Designing a minibinder for a Coregonus B30.2/SPRY domain

The target is a B30.2/SPRY domain-containing protein from Coregonus.

Target sequence: MESVPKDRKKIRCKKSKVADVSTAPYVISEDKFNCGQIYWEVKVRDDNILKKEKQSWYVGVATYEATQSRAVVPLTPENGFWVFTYEKGKGYYVPDDPQMPVSGNGSPFIFFHLPESGEKILTTLGVFLDCDRQMLSFYNAESKAHLYSFFNVVSSKGFFAVFSPGLRDTSPLTIK

Starting binder: GLPVVAEFELEIEDDDGNIYTYDIVVRRDEDDDDVYDVTIRRRINGNPVDVVTVRARRRRRGQLLFVVLRFRRRR

Backbone model:
Amino acid sequence: MESVPKDRKKIRCKKSKVADVSTAPYVISEDKFNCGQIYWEVKVRDDNILKKEKQSWYVGVATYEATQSRAVVPLTPENGFWVFTYEKGKGYYVPDDPQMPVSGNGSPFIFFHLPESGEKILTTLGVFLDCDRQMLSFYNAESKAHLYSFFNVVSSKGFFAVFSPGLRDTSPLTIK
Amino acid sequence: GLPVVAEFELEIEDDDGNIYTYDIVVRRDEDDDDVYDVTIRRRINGNPVDVVTVRARRRRRGQLLFVVLRFRRRR
Repeated sequence: MESVPKDRKKIRCKKSKVADVSTAPYVISEDKFNCGQIYWEVKVRDDNILKKEKQSWYVGVATYEATQSRAVVPLTPENGFWVFTYEKGKGYYVPDDPQMPVSGNGSPFIFFHLPESGEKILTTLGVFLDCDRQMLSFYNAESKAHLYSFFNVVSSKGFFAVFSPGLRDTSPLTIK
Repeated sequence: GLPVVAEFELEIEDDDGNIYTYDIVVRRDEDDDDVYDVTIRRRINGNPVDVVTVRARRRRRGQLLFVVLRFRRRR
């Protein structure tokens, strides 16, 4: 298995003004993934203390069809999206399975507690797409801790990687 | 004009130091609250290169989704 080469692309939101939309825009990878195992890392926190803290972001994959659609839909597996999201004040979260909800409170999301300081703080997110096992997994790349896995991740026409630098700050996501 | 419901400016810097800027303006359709016009103005190293307007329809209450950009992953 060949790992995905690291890119040094930085993606940032230079300006945002939002009146009544709830989702930050995203970018997709140029390459489409159809089979095998693909791994990439995204730096979500800068080690430089002079840089502003990111306020939000999301990272994951989307089906080819989802990225070509003109429909405005929630970023959920039923709509062809599998994303891991951070929002300051809310924490880290993923979409819940509407057929087998875990949250129990009618929330469409599963929220996580991750370390907020110290050596194990999430600085670099590892993302592993296993097309053969139909799984998408997220890791703290430095501590090697597993954070979450989506199952039944399928697409007849392949996947694109998805990155959003979020809103309300100008710090970048860096694709490694 | 139609009311602007969102504006974004995204920047991508690639491995070669090129700067791609995307100015995105989202307007609600005059006649249909579930339809949006998304205008994307792309610049490369400060130079305007193109403008695209796409029409998007909200199918479910909730999030507005944009397909904004593609970047090339090097091998």

All structures and binding outcomes here come from computer predictions, not measurements.

1. What happens when the starting binder, our first reference, takes Glu9→Gln, Val54→Ala, Arg59→Asn and Arg73→Tyr? Predicted binding is weaker, so the reference stays. Gln9 keeps its backbone bonds to target Lys14 and Lys15, but Ala54 loses target Arg70, and Asn59 releases the target's Ala71–Val73 loop. Tyr73 leaves target Asp7 and only grazes Val27 and Glu30. The looser hold on the loop may explain the decline.

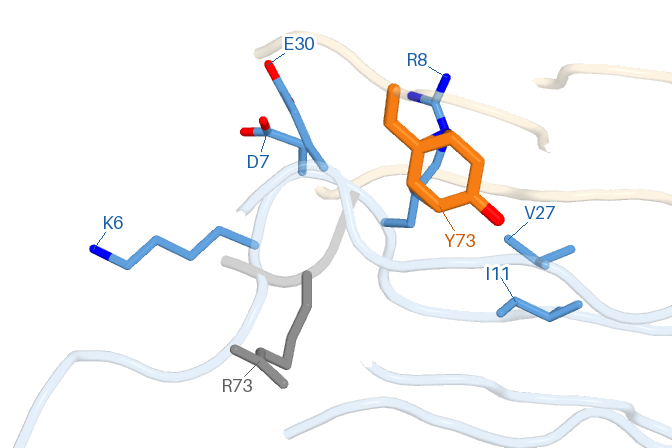
Arg73→Tyr near target Asp7, Val27 and Glu30, with the old side chain gray, the new one orange and target residues blue. Throughout, dashed lines are the polar contacts of just the one model drawn; the description keeps to bonds found in a majority of the models.

2. How do Glu11→Leu, Arg60→Leu, Leu69→Ile and Arg75→Leu fare? The set is computed to be unfavorable and is dropped. Position 11, in the binder's first strand, loses its backbone pairing and salt bridge with target Arg12. Leu60 still touches target Pro74 but cannot form a salt bridge with Glu78. Ile69 preserves the old contacts, and Leu75 reaches target Phe33 and Trp40, apparently without making up for the losses.

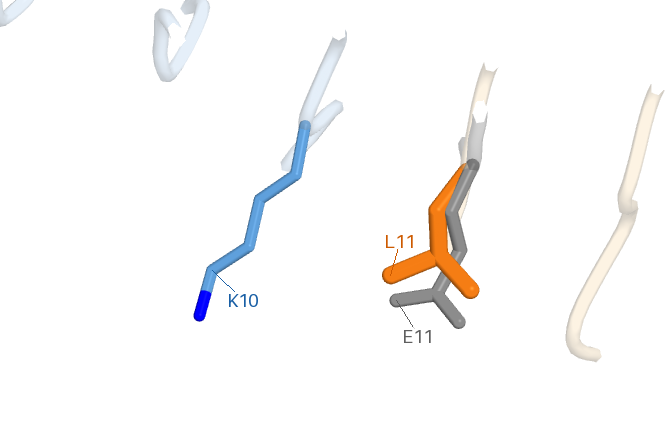
Glu11→Leu beside target Lys10, with the old binder overlaid on the new pose.

3. What do the loop changes Gly62→Ala and Phe71→Leu do? They are predicted to strengthen binding, and this design becomes the reference. Alanine's methyl group meets target Val73 and Pro74, where glycine had no steady contact. Phe71 lay against target Lys9, Val27 and Ile175 and made backbone bonds to Ile28 and Glu30, whereas Leu71 touches just Ile28 in this model. Ala62 may help, but the contacts do not fully explain the gain.

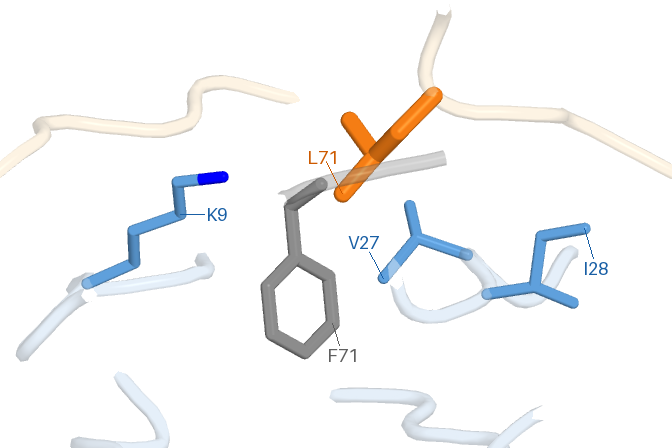
Phe71→Leu near target Lys9, Val27 and Ile28, with the old binder overlaid.

4. What comes of Arg58→Phe and Arg72→Leu, both in binder loops? Predicted binding is much weaker, and neither is kept. Phe58 leans on target Val72 more closely than arginine did, while position 72 stays at the fringe. However, binder Arg57 and Arg59 lose their backbone bonds to target Arg70 and Val72. A nonpolar contact seems a poor trade for that pairing.

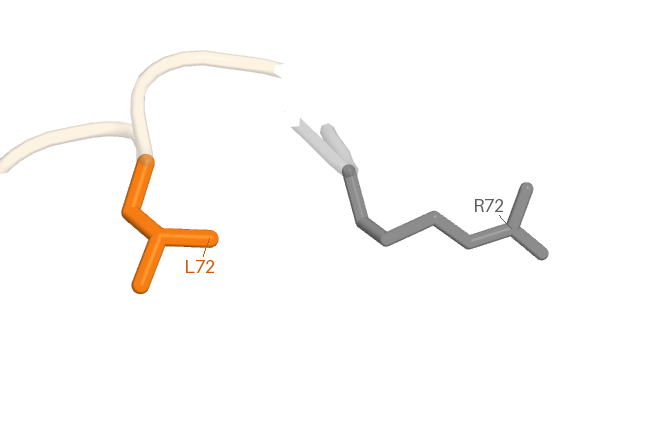
Arg72→Leu with the old binder overlaid and no target residue close enough to draw.

5. How does the reference respond to Ala6→Gly, Ile19→Val, Ala62→Leu and Phe66→Tyr? The combination is computed to be strongly unfavorable and is set aside. Positions 6 and 19 make little or no contact either way. Tyr66 moves from target Thr23 to Val72, Val73 and Leu75, hydrogen bonding to the Val73 backbone. Leu62 loses alanine's close fit against target Val73 and Pro74, perhaps because it is too bulky.

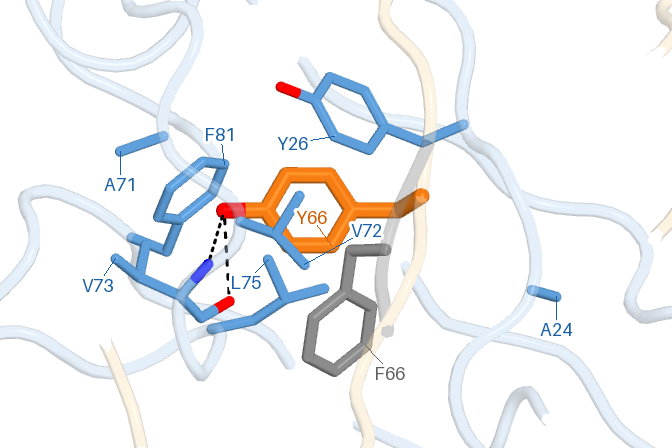
Phe66→Tyr among target Tyr26, Val72, Val73 and Leu75.

6. What follows from Phe8→His, Ala56→Val, Leu65→His and Arg72→Pro? Predicted binding is stronger, and all four enter the reference. Like phenylalanine, His8 touches target Pro25 and Leu167, but it adds hydrogen bonds to Ser16 and Thr23. Where Leu65 only skimmed the surface, His65 settles among target Ala24, Tyr26, Tyr58 and Leu75, hydrogen bonding to Tyr58. Val56 and Pro72 gain firmer contact with target Val72 and Lys9, respectively. Histidine's polar ring plausibly suits both mixed polar and nonpolar sites, though credit belongs to the set.

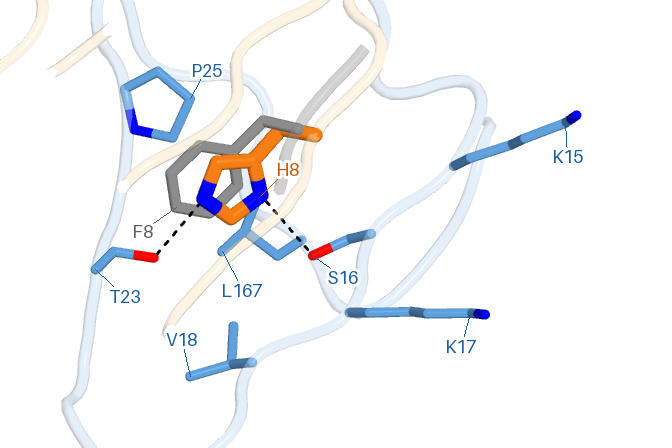
Phe8→His beside target Ser16, Thr23, Pro25 and Leu167.

7. What is the effect of His65→Leu with Leu71→Arg? The pair is predicted to weaken binding and is discarded. Leu65 gives up histidine's site and its bond to target Tyr58. In the current reference, Leu71 sits in a largely hydrophobic patch including target Ile11, Val27, Phe163 and Ile175. Arg71 turns to target Glu30 instead, probably because a charged group suits that patch poorly.

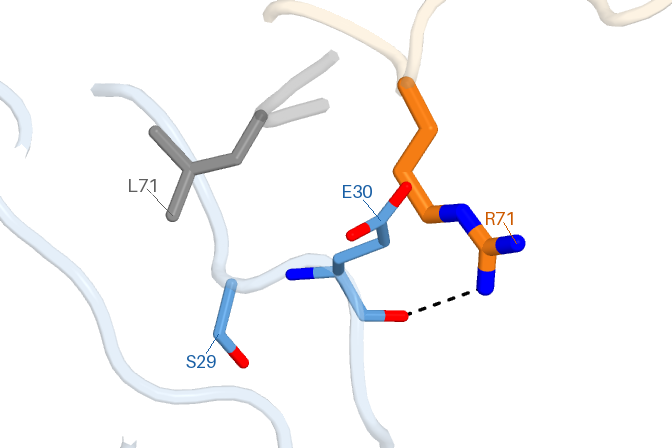
Leu71→Arg near target Ser29 and Glu30, with the old binder overlaid.

8. Where do Val56→Leu and Leu69→Asp lead? Predicted binding is much stronger, making this the new reference. The longer Leu56, in the binder's fourth strand, spans target Arg70 as well as Val72. Asp69 simply keeps the backbone bond to target Ile28. Meanwhile binder His65 gains target Val72, Phe81 and a hydrogen bond to the Val73 backbone. A closer fit around this target loop may underlie the gain, but neither change is tested alone.

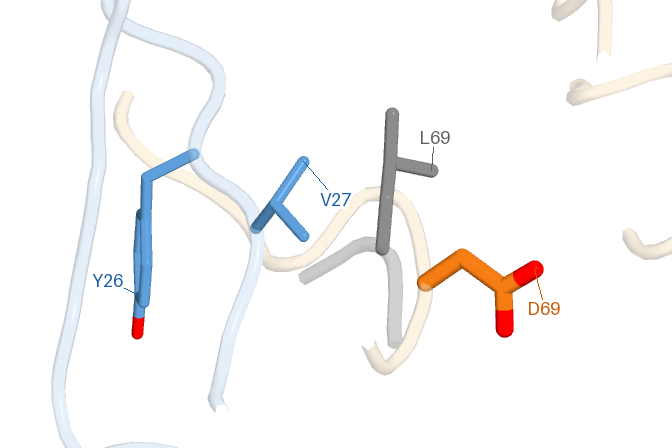
Leu69→Asp near target Tyr26 and Val27.

9. How does the first strand take Ala6→Tyr and Glu11→Gln? These changes are computed to be unfavorable, and the reference stands. Tyr6 extends from target Val18 to Thr23 and Leu167, while binder His8 loses its hydrogen bonds to target Ser16 and Thr23. Neutral Gln11 keeps its backbone pairing but loses salt bridges to target Arg12 and Lys14. Tyrosine may be intruding on the site that His8 uses.

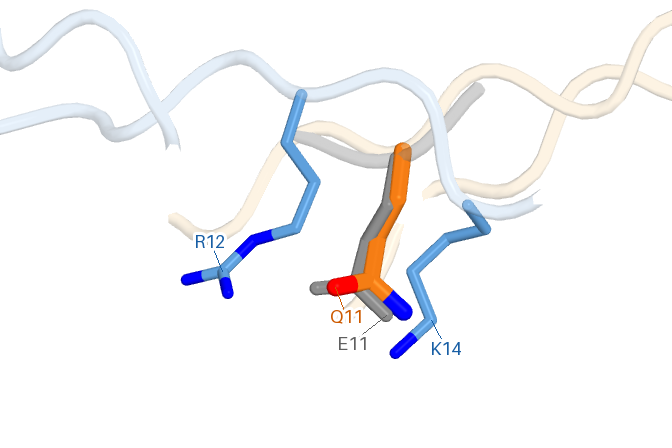
Glu11→Gln beside target Arg12 and Lys14.

10. What about His8→Phe with Phe66→Tyr? Predicted binding is weaker, so both are dropped. Phe8 covers target Ser16, Thr23, Pro25 and Leu167 but lacks histidine's hydrogen bonding groups. Tyr66 retains its contacts with target Pro25 and Tyr26 and adds a bond to Thr23. Binder Val5 also shifts its backbone pairing from target Ala19 to Asp20 and Val21, suggesting a disturbed first strand.

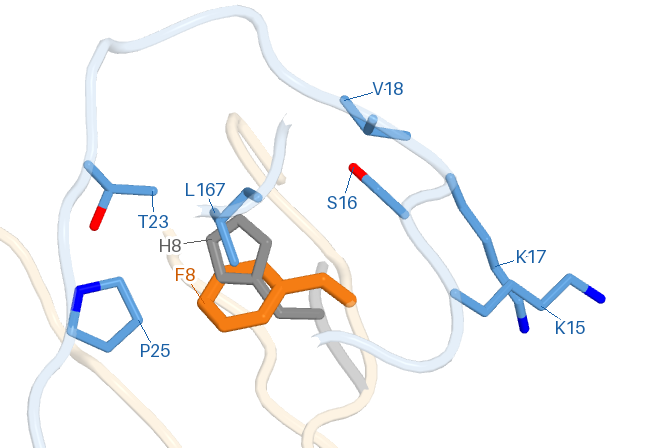
His8→Phe near target Ser16, Thr23, Pro25 and Leu167.

11. How do His8→Tyr and Arg28→Pro compare with the reference? They are predicted to weaken binding and are not retained. Tyr8 touches more of the target and bonds to Thr23, but not to Ser16. Pro28 loses arginine's salt bridge and hydrogen bond to target Asp20. Proline also lacks a backbone NH and may disrupt the binder's second strand, so either change could be responsible.

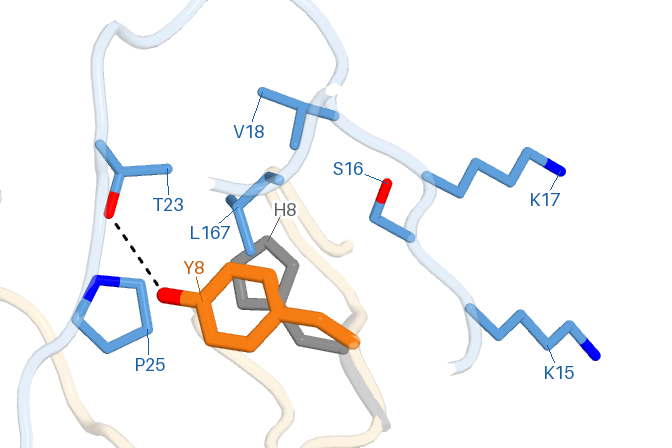
His8→Tyr among target Ser16, Val18, Thr23 and Pro25.

12. What results from Glu11→Trp and Gly17→Thr? Predicted binding is about the same, and the reference stays. Trp11 loses the salt bridges to target Arg12 and Lys14, yet keeps the backbone pairing and still rests against Lys14. Position 17 stays clear of the target. Binder Glu13 picks up a salt bridge to target Arg12, which may compensate. Charge at position 11 thus appears dispensable.

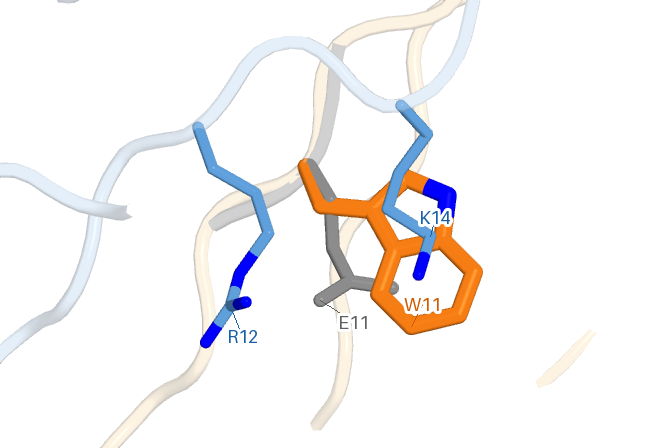
Glu11→Trp beside target Arg12 and Lys14.

13. Do Glu13→Asp and Arg73→Pro shift the prediction? They are computed to be roughly neutral and are not carried forward. Asp13 makes the same backbone bond to target Lys10, which needs no particular side chain. Pro73, in the binder's tail, still touches target Glu30 without arginine's salt bridge, suggesting that this charge pair adds little.

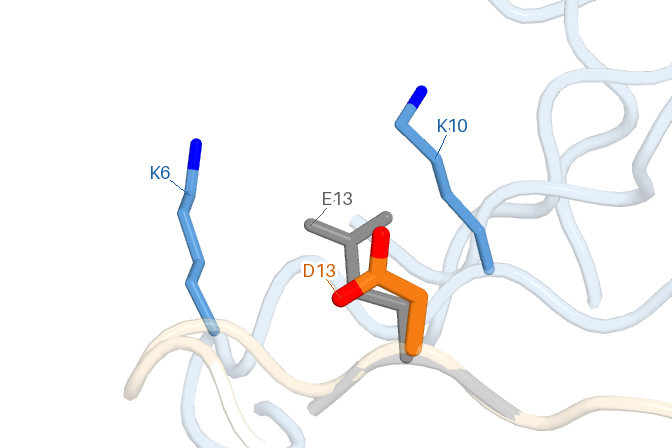
Glu13→Asp near target Lys6 and Lys10.

14. What do Leu10→Trp, Glu13→Lys, Asp14→Trp and Pro72→His bring? Predicted binding is essentially unchanged, leaving the reference in place. Trp10 adds target Tyr26, Val27, Pro165 and Leu167 to leucine's Cys13 and Pro25, although binder Ile12 loses target Val27. Trp14 lies against target Asp7 and Lys9, and His72 trades target Lys9 for Glu30. Lys13 keeps its backbone bond despite the reversed charge. More contact brings no net computed gain here.

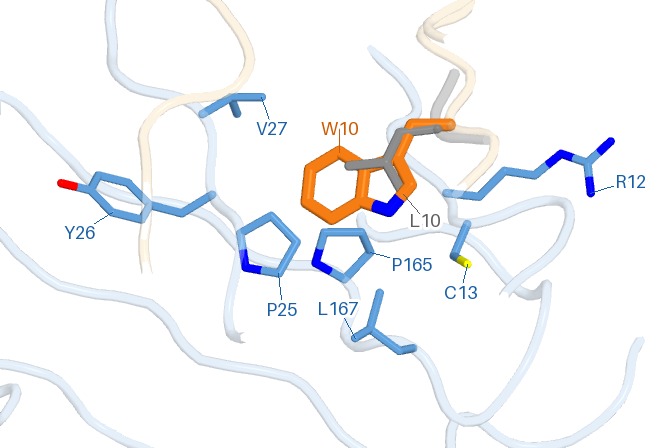
Leu10→Trp among target Cys13, Pro25, Val27, Pro165 and Leu167.

15. How does the binder fare with Arg28→Val and Gln63→Met? The pair is predicted to leave binding much as it is, so the reference holds. Val28 loses target Asp20. Met63 covers target Ser22, Thr23 and Ala24 as glutamine did, without its hydrogen bonds. These polar contacts seem optional, so the decline in trial 11 more likely reflects Tyr8 or proline's backbone than the missing salt bridge.

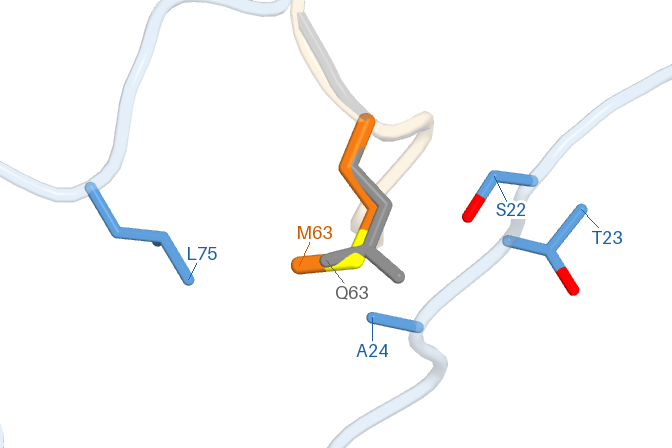
Gln63→Met along target Ser22, Thr23 and Ala24.

16. What do His65→Leu and Leu71→Arg do on the current reference? Predicted binding is much weaker, and the pair is dropped. Leu65 stays in histidine's site but loses target Val72 and the bond to the Val73 backbone. Arg71 leaves the hydrophobic patch, and binder positions 69 to 71 lose their backbone bonds to target Ile28 and Glu30. Together with trial 7, this suggests that at least one of His65 and Leu71 is an anchor.

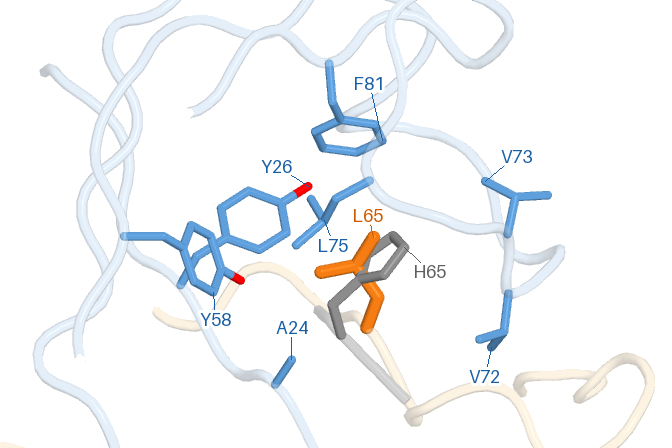
His65→Leu among target Ala24, Tyr26, Leu75 and Phe81.

17. What happens with the strand changes Arg57→Tyr and Val67→Leu? They are computed to make little difference, and neither is adopted. Tyr57 keeps the backbone bonds to target Arg70 and Val72 and also lies against Arg70. Leu67 stays on target Tyr26 and Ile28, exchanging Thr67 for Val27. Preserved pairing and similar nonpolar contact probably explain the tolerance.

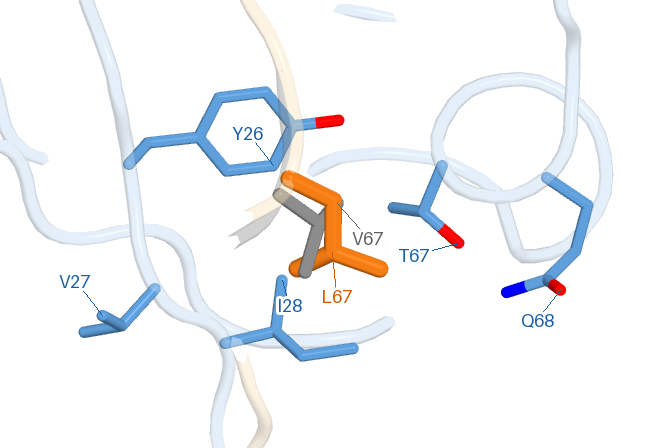
Val67→Leu near target Tyr26, Val27, Ile28 and Thr67.

18. What is the outcome of the loop changes Arg60→Ile and Arg70→Gly? They are predicted to weaken binding, so the reference remains. Ile60 loses target Pro74. Binder Arg70 lay across target Ile28, Glu30 and Phe160 and bonded to the Glu30 backbone, whereas glycine only brushes Val27 and Ile28. Arginine's long chain probably supplies useful surface as well as charge.

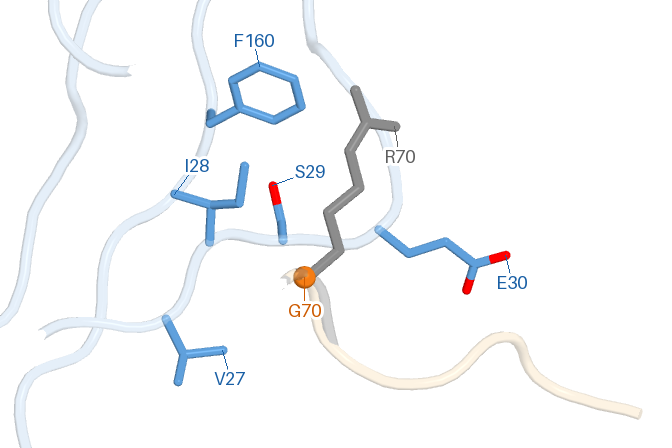
Arg70→Gly near target Val27, Ile28, Glu30 and Phe160.

The best design overall comes from trial 8. It carries Phe8→His, Ala56→Leu, Gly62→Ala, Leu65→His, Leu69→Asp, Phe71→Leu and Arg72→Pro, and its predicted binding is much stronger than the starting binder's, with a confidently modelled interface.

Final binder: GLPVVAEHELEIEDDDGNIYTYDIVVRRDEDDDDVYDVTIRRRINGNPVDVVTVRLRRRRRAQLHFVVDRLPRRR

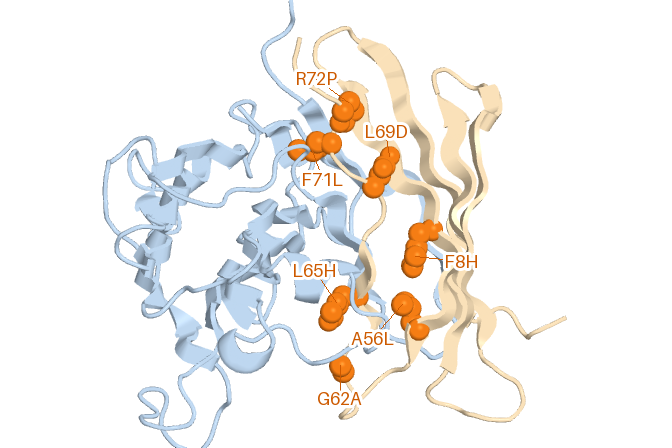
The whole final complex, with the target pale blue, the binder pale orange and side chains that differ from the start as orange spheres.

The predictions favor a binder that pairs its backbone with three stretches of this target: binder positions 5–13 with target Lys10–Ala19, positions 57 and 59 with target Arg70 and Val72, and positions 64–71 with target Ser22–Ile28.

On that framework, they favor histidine at binder position 8, bonding to target Ser16 and Thr23, and at 65, beside target Tyr26 and the Val73 backbone. They favor leucine at 56 against target Arg70 and Val72, a small alanine at 62, and leucine at 71 in the patch formed by target Ile11, Val27, Phe163 and Ile175. Phe66, Asp69 and the arginines at 60 and 70 are worth keeping. Binder positions 10, 13, 57, 63, 67 and 73 appear more tolerant.

The predictions argue against larger rings at binder position 8, bulk at 6 or 62, charge at 71, glycine at 70, proline in the strand at 28, and anything that breaks the backbone pairing. Since changes always came in groups, each single-position preference remains an inference.